User: The target is the energy transducer TonB from Hymenobacter.

Target sequence: MPVLQGGIVALRCLLYQNNQLGQPESGYPTGIVFVGFIIDTTGLVRDARILRGLHPALNTEALRLANLLNGRFMPARNNNRPVAVSFTLPVHFPALAPAGRKQQKRCASSFTANTR

Starting nanobody, numbered sequentially along the chain: QVQLQESGGGLVQAGGSLRLSCAASERTSSRYSVGWFRQAPGREREFLAQITGDLGFMYYAESVKDRTTISRDNAKNTVYLEMNNLNADDTGIYFCAARRSGLNLNFDNFDYWGQGTQVTVSS

Predicted complex (target, then binder):
């Protein structure tokens, strides 16, 4: 069972569409910020922190994006039991646009599900 | 159909480190997630870490997150597990496994498994 609604495509879309400092003209350094967080036994995002930073403003934005994932996971499972798991999220600056028209259309569809 | 082969096991001193390799028979970087598991005698096989195929998202079991790193070398079509500060409880058979890439956090659903490599931690 997928644990994030819409899978890896939905995750890419959420990050791309919500990254407030993701435009090329932002004036900030380019690169990747790595955010670590725990998905706990109830599926909630806990303890988001910067594992590898780039710039204070970008680090703050990356943490905000990670916290937007809260409530979007089912608990991880191993041996048919809920388990906590640490997740490492790469956040790109500038934001990585989805490749091709087909994936960009999927982003539009996935995003409209979140307006309610 | 992917075939997996683990290597790098053996005898390791307590406090030491291990680096295991999972070589795949075909490219895993775009289609497959690769995970590492271990099984001590008389215990259930437990999840340790996974790296996804597309974007390289990484997951770690909480019990080992602070001393464990999963990584991928796409040129060698190989996924690595590094674990530091080993103790006797780390003794067991270590398996790599693969499944279609995605954000699936149900670690009971891997399709392809290596034969395993023994790691023995001694004092």

Model: All structures and outcomes here are computed, so statements about binding rest on predicted interfaces rather than measurements.

User: What does L103F do in the binder's CDR3?

Model: It is predicted to be neutral. L103 lies against target L4, G7, I8 and L11, and phenylalanine keeps these neighbors while also reaching F73 and F87. The hydrophobic patch accommodates the ring, but the extra contact brings no clear gain. The starting sequence remains the working design.

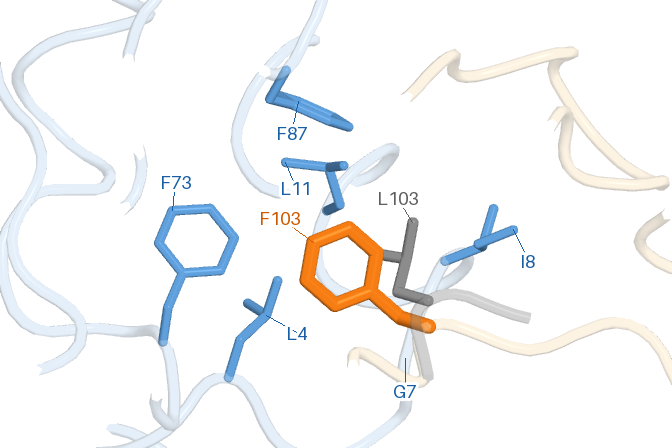
L103F beside target L4, G7, I8, L11, F73 and F87, with the old side chain gray, the new one orange and the target blue. Only one of the repeated predictions is pictured each time, with dashes for its possible hydrogen bonds; the text follows the consensus of the predictions, so the two can differ.

User: What about F107S+D108G, further along CDR3?

Model: The pair is expected to reduce affinity sharply and is dropped. Binder F107 rests on target A76 and V85, while D108 hydrogen-bonds to N78 and the backbone of N79 and N80. The variant has no reliable pose. Losing a hydrophobic anchor and a hydrogen-bond acceptor could each matter, and this step cannot separate them.

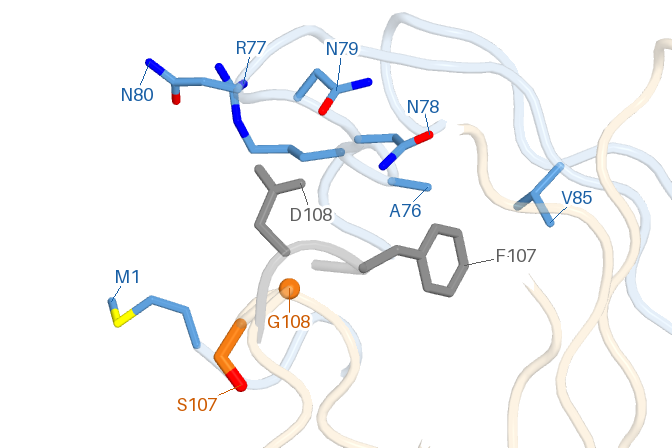
F107S+D108G overlaid near target A76, R77, N78, N79, N80 and V85.

User: How does T52L+N104L fare?

Model: It outperforms in silico and becomes the working design. In CDR2, T52 only grazes target I8, whereas leucine sits against it. Position 104 in CDR3 makes no consistent contact before or after. Elsewhere, binder L55 gains target L96 and L105 gains I39 and F73, while L103 loses L4. Better hydrophobic packing may explain the result, but neither change can be credited alone.

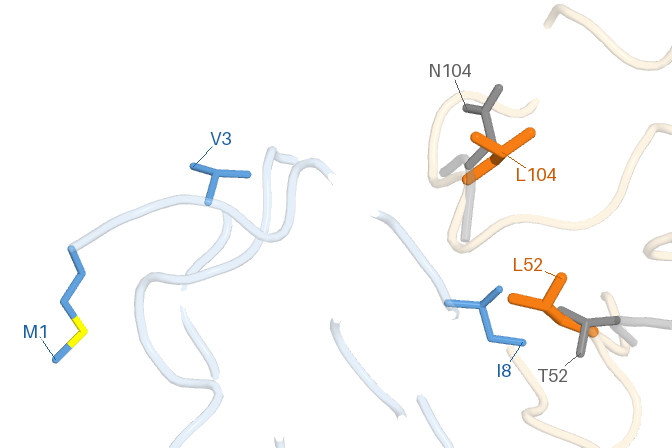
T52L+N104L with target M1, V3 and I8.

User: And N106D+D108L in CDR3?

Model: The modelled interaction gets much weaker, so neither is kept. No dependable pose emerges. Binder N106 only brushes target R77, while D108 hydrogen-bonds to the N78–N80 loop. Leucine's side chain cannot make those bonds, so D108L is the likelier cause.

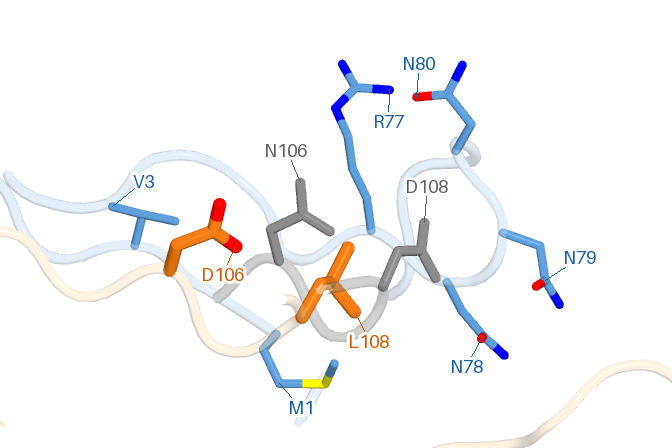
N106D+D108L near target R77, N78, N79 and N80.

User: What happens with F107L alone?

Model: The predicted effect is strongly negative, and F107 stays. Leucine retains the backbone hydrogen bond with target R77 and still touches A76 and N78, but no longer reaches V85. Binder F47 also loses its backbone bond to N78, though E44 gains a bond to N79. Hydrophobicity alone seems insufficient here, and the ring's size and shape probably matter.

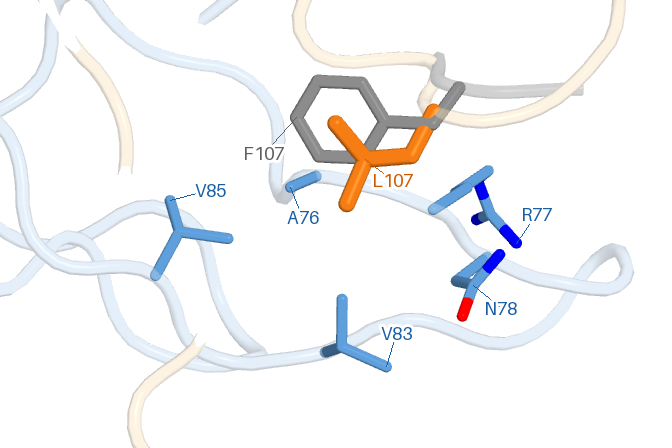
F107L among target A76, R77, N78, V83 and V85.

User: What comes of D54Q+N106L?

Model: It is predicted to be highly deleterious and is set aside. Binder D54 in CDR2 and N106 in CDR3 only skim target R12 and R77, respectively, yet the variant cannot be placed with confidence. Such light contacts do not explain so large a loss.

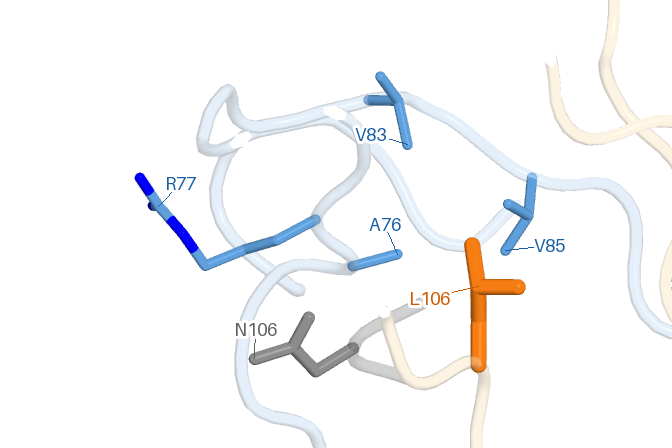
N106L overlaid near target A76, R77, V83 and V85.

User: How about Y59W+G102S?

Model: This pair underperforms in silico and is not retained. In CDR2, tryptophan keeps tyrosine's contact with target F87 and adds V85. In CDR3, serine grazes I8 just as glycine does. However, binder L55, F57 and L105 lose target L96, I8 and I39, respectively. Either the bulkier ring or the loss of glycine's flexibility could be disturbing the surrounding packing.

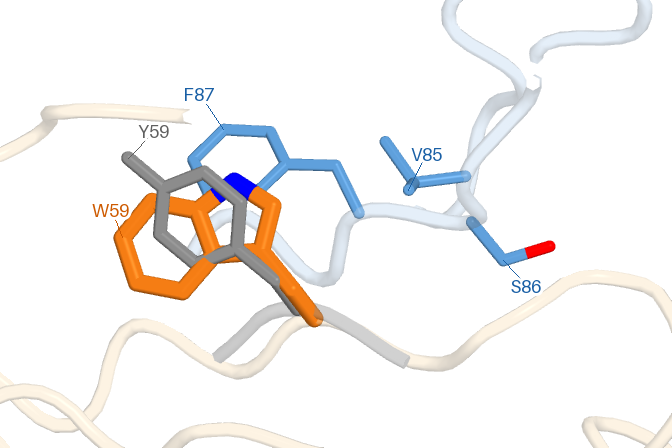
Y59W beside target V85, S86 and F87.

User: What if position 52 changes again, with L52S?

Model: That is expected to enhance affinity, and S52 joins the working design. Serine still touches target I8, while binder F57 gains L15 and L104 gains F73. The smaller side chain may let its neighbors settle onto the target. Leucine at 52 is evidently unnecessary, even though it arrived in a favorable pair.

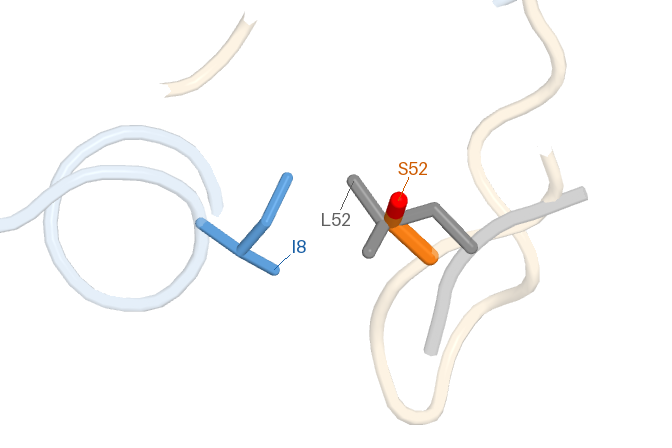
L52S next to target I8.

User: What does M58V do in CDR2?

Model: The modelled interaction gets weaker, so M58 stays. Valine preserves the backbone hydrogen bond with target T88 but loses methionine's packing against it. Binder S52 and F57 lose I8 and L15, and D54 loses a salt bridge with R12, although F47 gains contact with N78. A longer, flexible side chain seems to suit this strand better than a short, branched one.

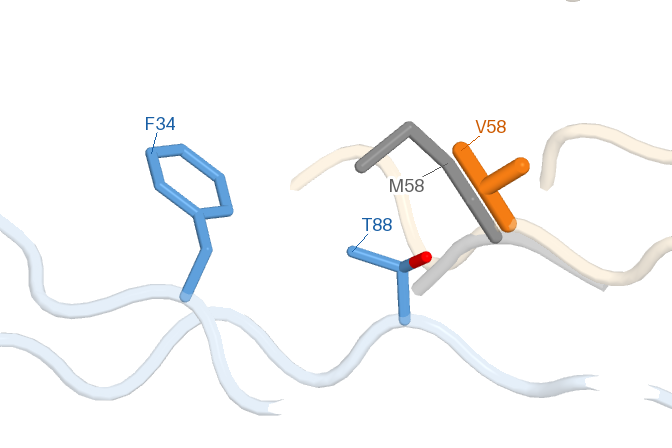
M58V with target F34 and T88.

User: And G53S in the same loop?

Model: Its predicted effect is negative, and it is discarded. Glycine lightly touches target I8, while serine has no lasting contact. Binder D54 now meets I8, but F57 loses L15. Glycine may allow a loop shape that seats F57 better.

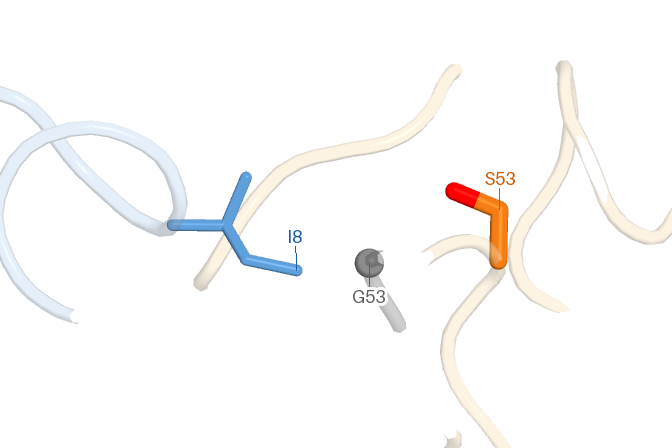
G53S near target I8.

User: Where does L104Y+D108A lead?

Model: It underperforms badly in silico, leaving the working design unchanged. Binder L104 now lies against target G7, I8 and F73, and D108 holds the N78–N80 loop. The variant yields no trustworthy pose. Tyrosine may crowd the hydrophobic patch, but alanine's inability to replace the aspartate's hydrogen bonds could be enough.

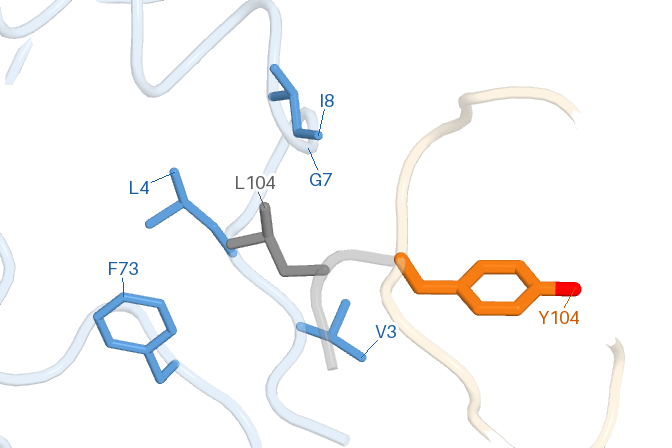
L104Y with target V3, L4, G7, I8 and F73.

User: What is the result of S33K+D54E?

Model: A large drop in affinity is expected, and both are rejected. S33 in the binder's CDR1 has no stable contact, while D54 forms a salt bridge with target R12. Glutamate keeps the charge, yet the pose becomes uncertain. Its extra length or the bulky, charged lysine could be responsible.

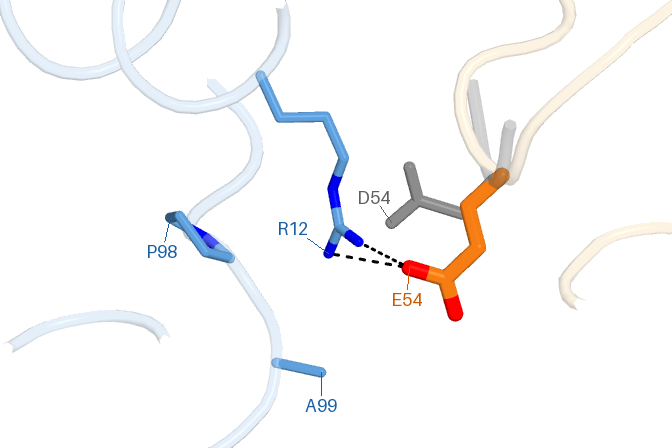
D54E near target R12, P98 and A99.

User: How does Y59V+N106D compare?

Model: The modelled interaction gets stronger, and both enter the working design. Binder V59 touches target V85 as well as F87, while D106 only brushes R77, as asparagine does. Binder F107 gains contact with A76, and L104 loses F73. Compact valine may fit the strand better, or aspartate's charge may suit the nearby arginine. Either way, D106 is tolerated here, which further implicates D108L in the earlier N106D+D108L result.

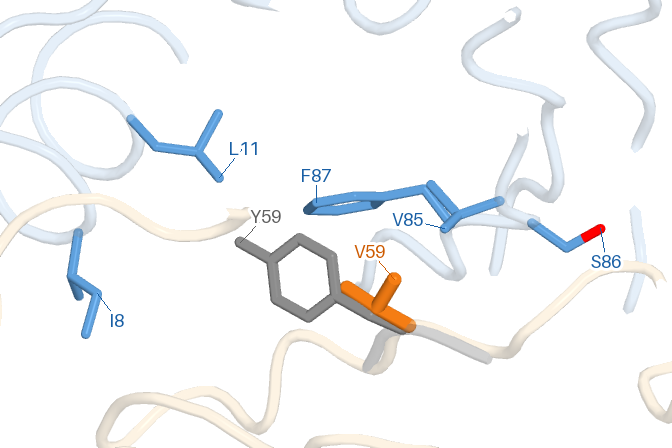
Y59V with target I8, L11, V85, S86 and F87.

User: What about G56L+L105D?

Model: The pair is predicted to be strongly deleterious and is not adopted. Binder L105 nestles against target I39, F73 and A76, with a backbone bond to R77, and aspartate keeps none of this. In CDR2, G56 grazes target T88 and P90, whereas leucine meets L11 and R12 in a shifted pose. A charge is probably unwelcome on the hydrophobic surface under 105, though added bulk at 56 may also drive the shift.

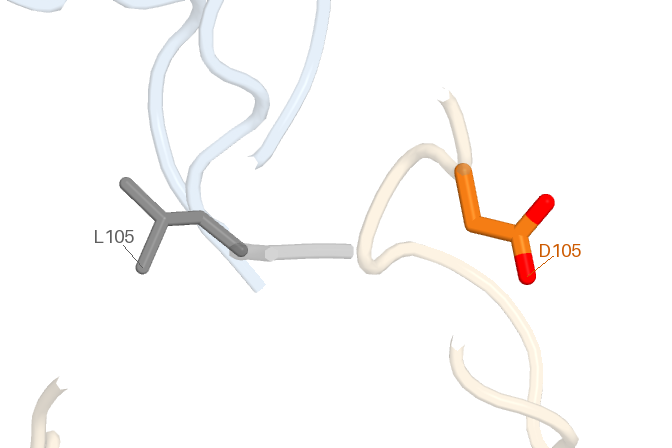
L105D, shown with the old and new binders superimposed.

User: What does a different ring do, with F107H?

Model: It is expected to reduce affinity, so phenylalanine remains. Histidine hydrogen-bonds to the backbone of target R77 and touches N78, but gives up A76 and V85. Binder R45 and F47 also lose their backbone bonds to N79 and N78. The smaller, more polar ring apparently covers this site poorly, and like leucine it misses V85.

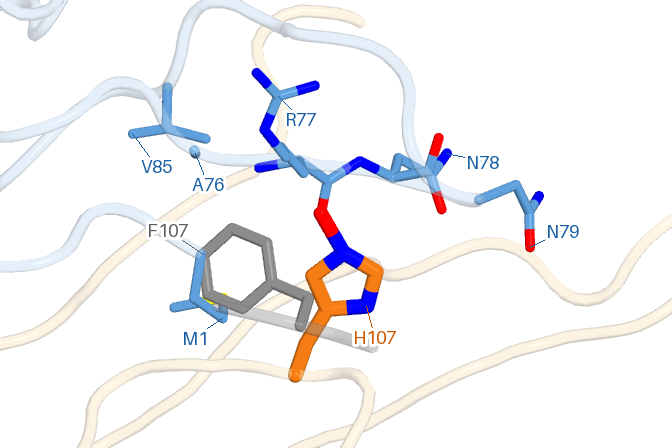
F107H among target A76, R77, N78, N79 and V85.

User: And F57A+D106N?

Model: The predicted effect is neutral, and the working design stands. Binder F57 spans target I8, L11, R12, L15, F87, L89 and P90, while alanine retains only F87. Binder L55 trades R12 for I8, L11 and L15, which may compensate. Position 106 skims R77 either way. Despite its broad footprint, F57 appears dispensable in this combination.

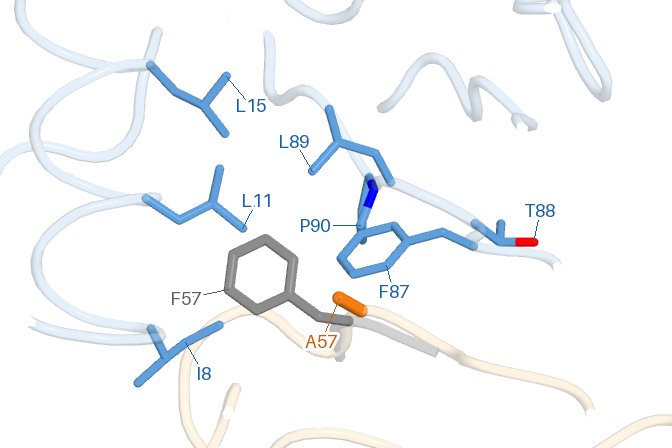
F57A with target I8, L11, L15, F87, L89 and P90.

User: How does S33T+D108E turn out?

Model: It underperforms in silico and is left out. Binder position 33 only grazes target I8 as either residue. E108 still hydrogen-bonds to the backbone of N79 and N80 but loses aspartate's packing on N78 and N79. The backbone bonds from binder L105 and F107 to R77, and from F47 to N78, also disappear. The longer acid may hold the target loop further away, though a contribution from T33 cannot be excluded.

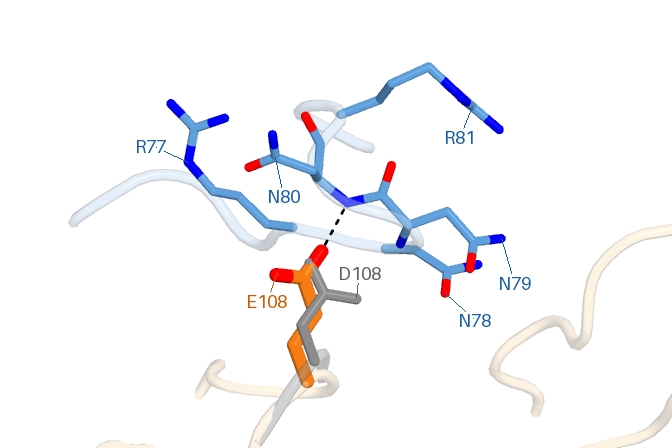
D108E beside target R77, N78, N79, N80 and R81.

User: What about F57L+F107D?

Model: The modelled interaction gets far weaker, and neither is carried forward. L57 keeps target I8, L11, F87 and L89 but loses R12, L15 and P90, while binder L55 picks up L11 and L15. D107 is left merely brushing R77, and D108 loses part of its hold on N79 and N80. Since alanine at 57 is tolerated alongside D106N, and other replacements at 107 fare poorly, F107D is the likelier cause.

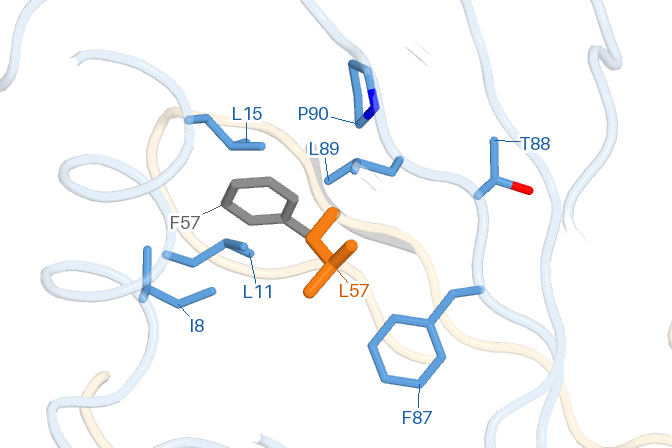
F57L with target I8, L11, L15, F87, L89 and P90.

User: Which design is best overall, and what does this target want?

Model: The best carries T52S+Y59V+N104L+N106D. It far outperforms the start in silico, with a confidently predicted interface.

Final sequence: QVQLQESGGGLVQAGGSLRLSCAASERTSSRYSVGWFRQAPGREREFLAQISGDLGFMVYAESVKDRTTISRDNAKNTVYLEMNNLNADDTGIYFCAARRSGLLLDFDNFDYWGQGTQVTVSS

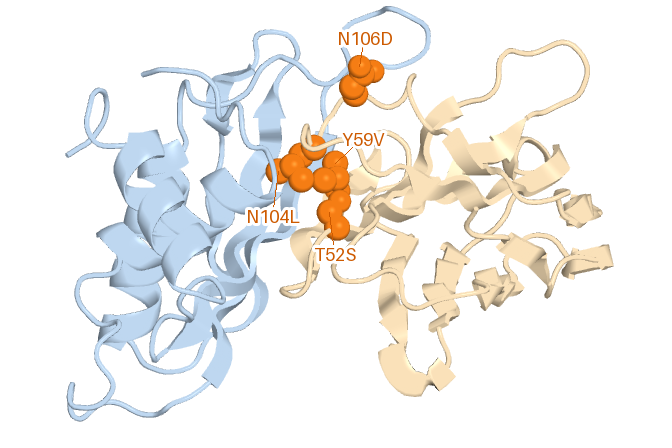
The whole final complex, with the target pale blue, the binder pale orange and side chains that differ from the start as orange spheres.

The predictions favor a close grip on the target's A76–R81 loop. That means phenylalanine at binder 107 to reach A76 and V85, a short acid at 108 for the backbone of N79 and N80, and hydrophobic L105 against I39 and F73, although the evidence for 105 and 108 comes from paired changes. Framework residues E44, R45 and F47 support this grip.

Along the target's strand, binder M58 and Y60 make backbone bonds to T88 and S86, and E62 also bonds to S86. The predictions favor methionine over valine at 58 and, less certainly, compact valine at 59. Near the target's I8–L15 helix, they favor small residues at 52 and 53, with hydrophobic cover from L55, F57 and L104 and some latitude at 57 and 103.

They disfavor replacing F107 or D108, and every tested pair that alters D54 or puts a charge at 105 also fares badly. Added bulk that simply touches more of the target brings no dependable predicted gain.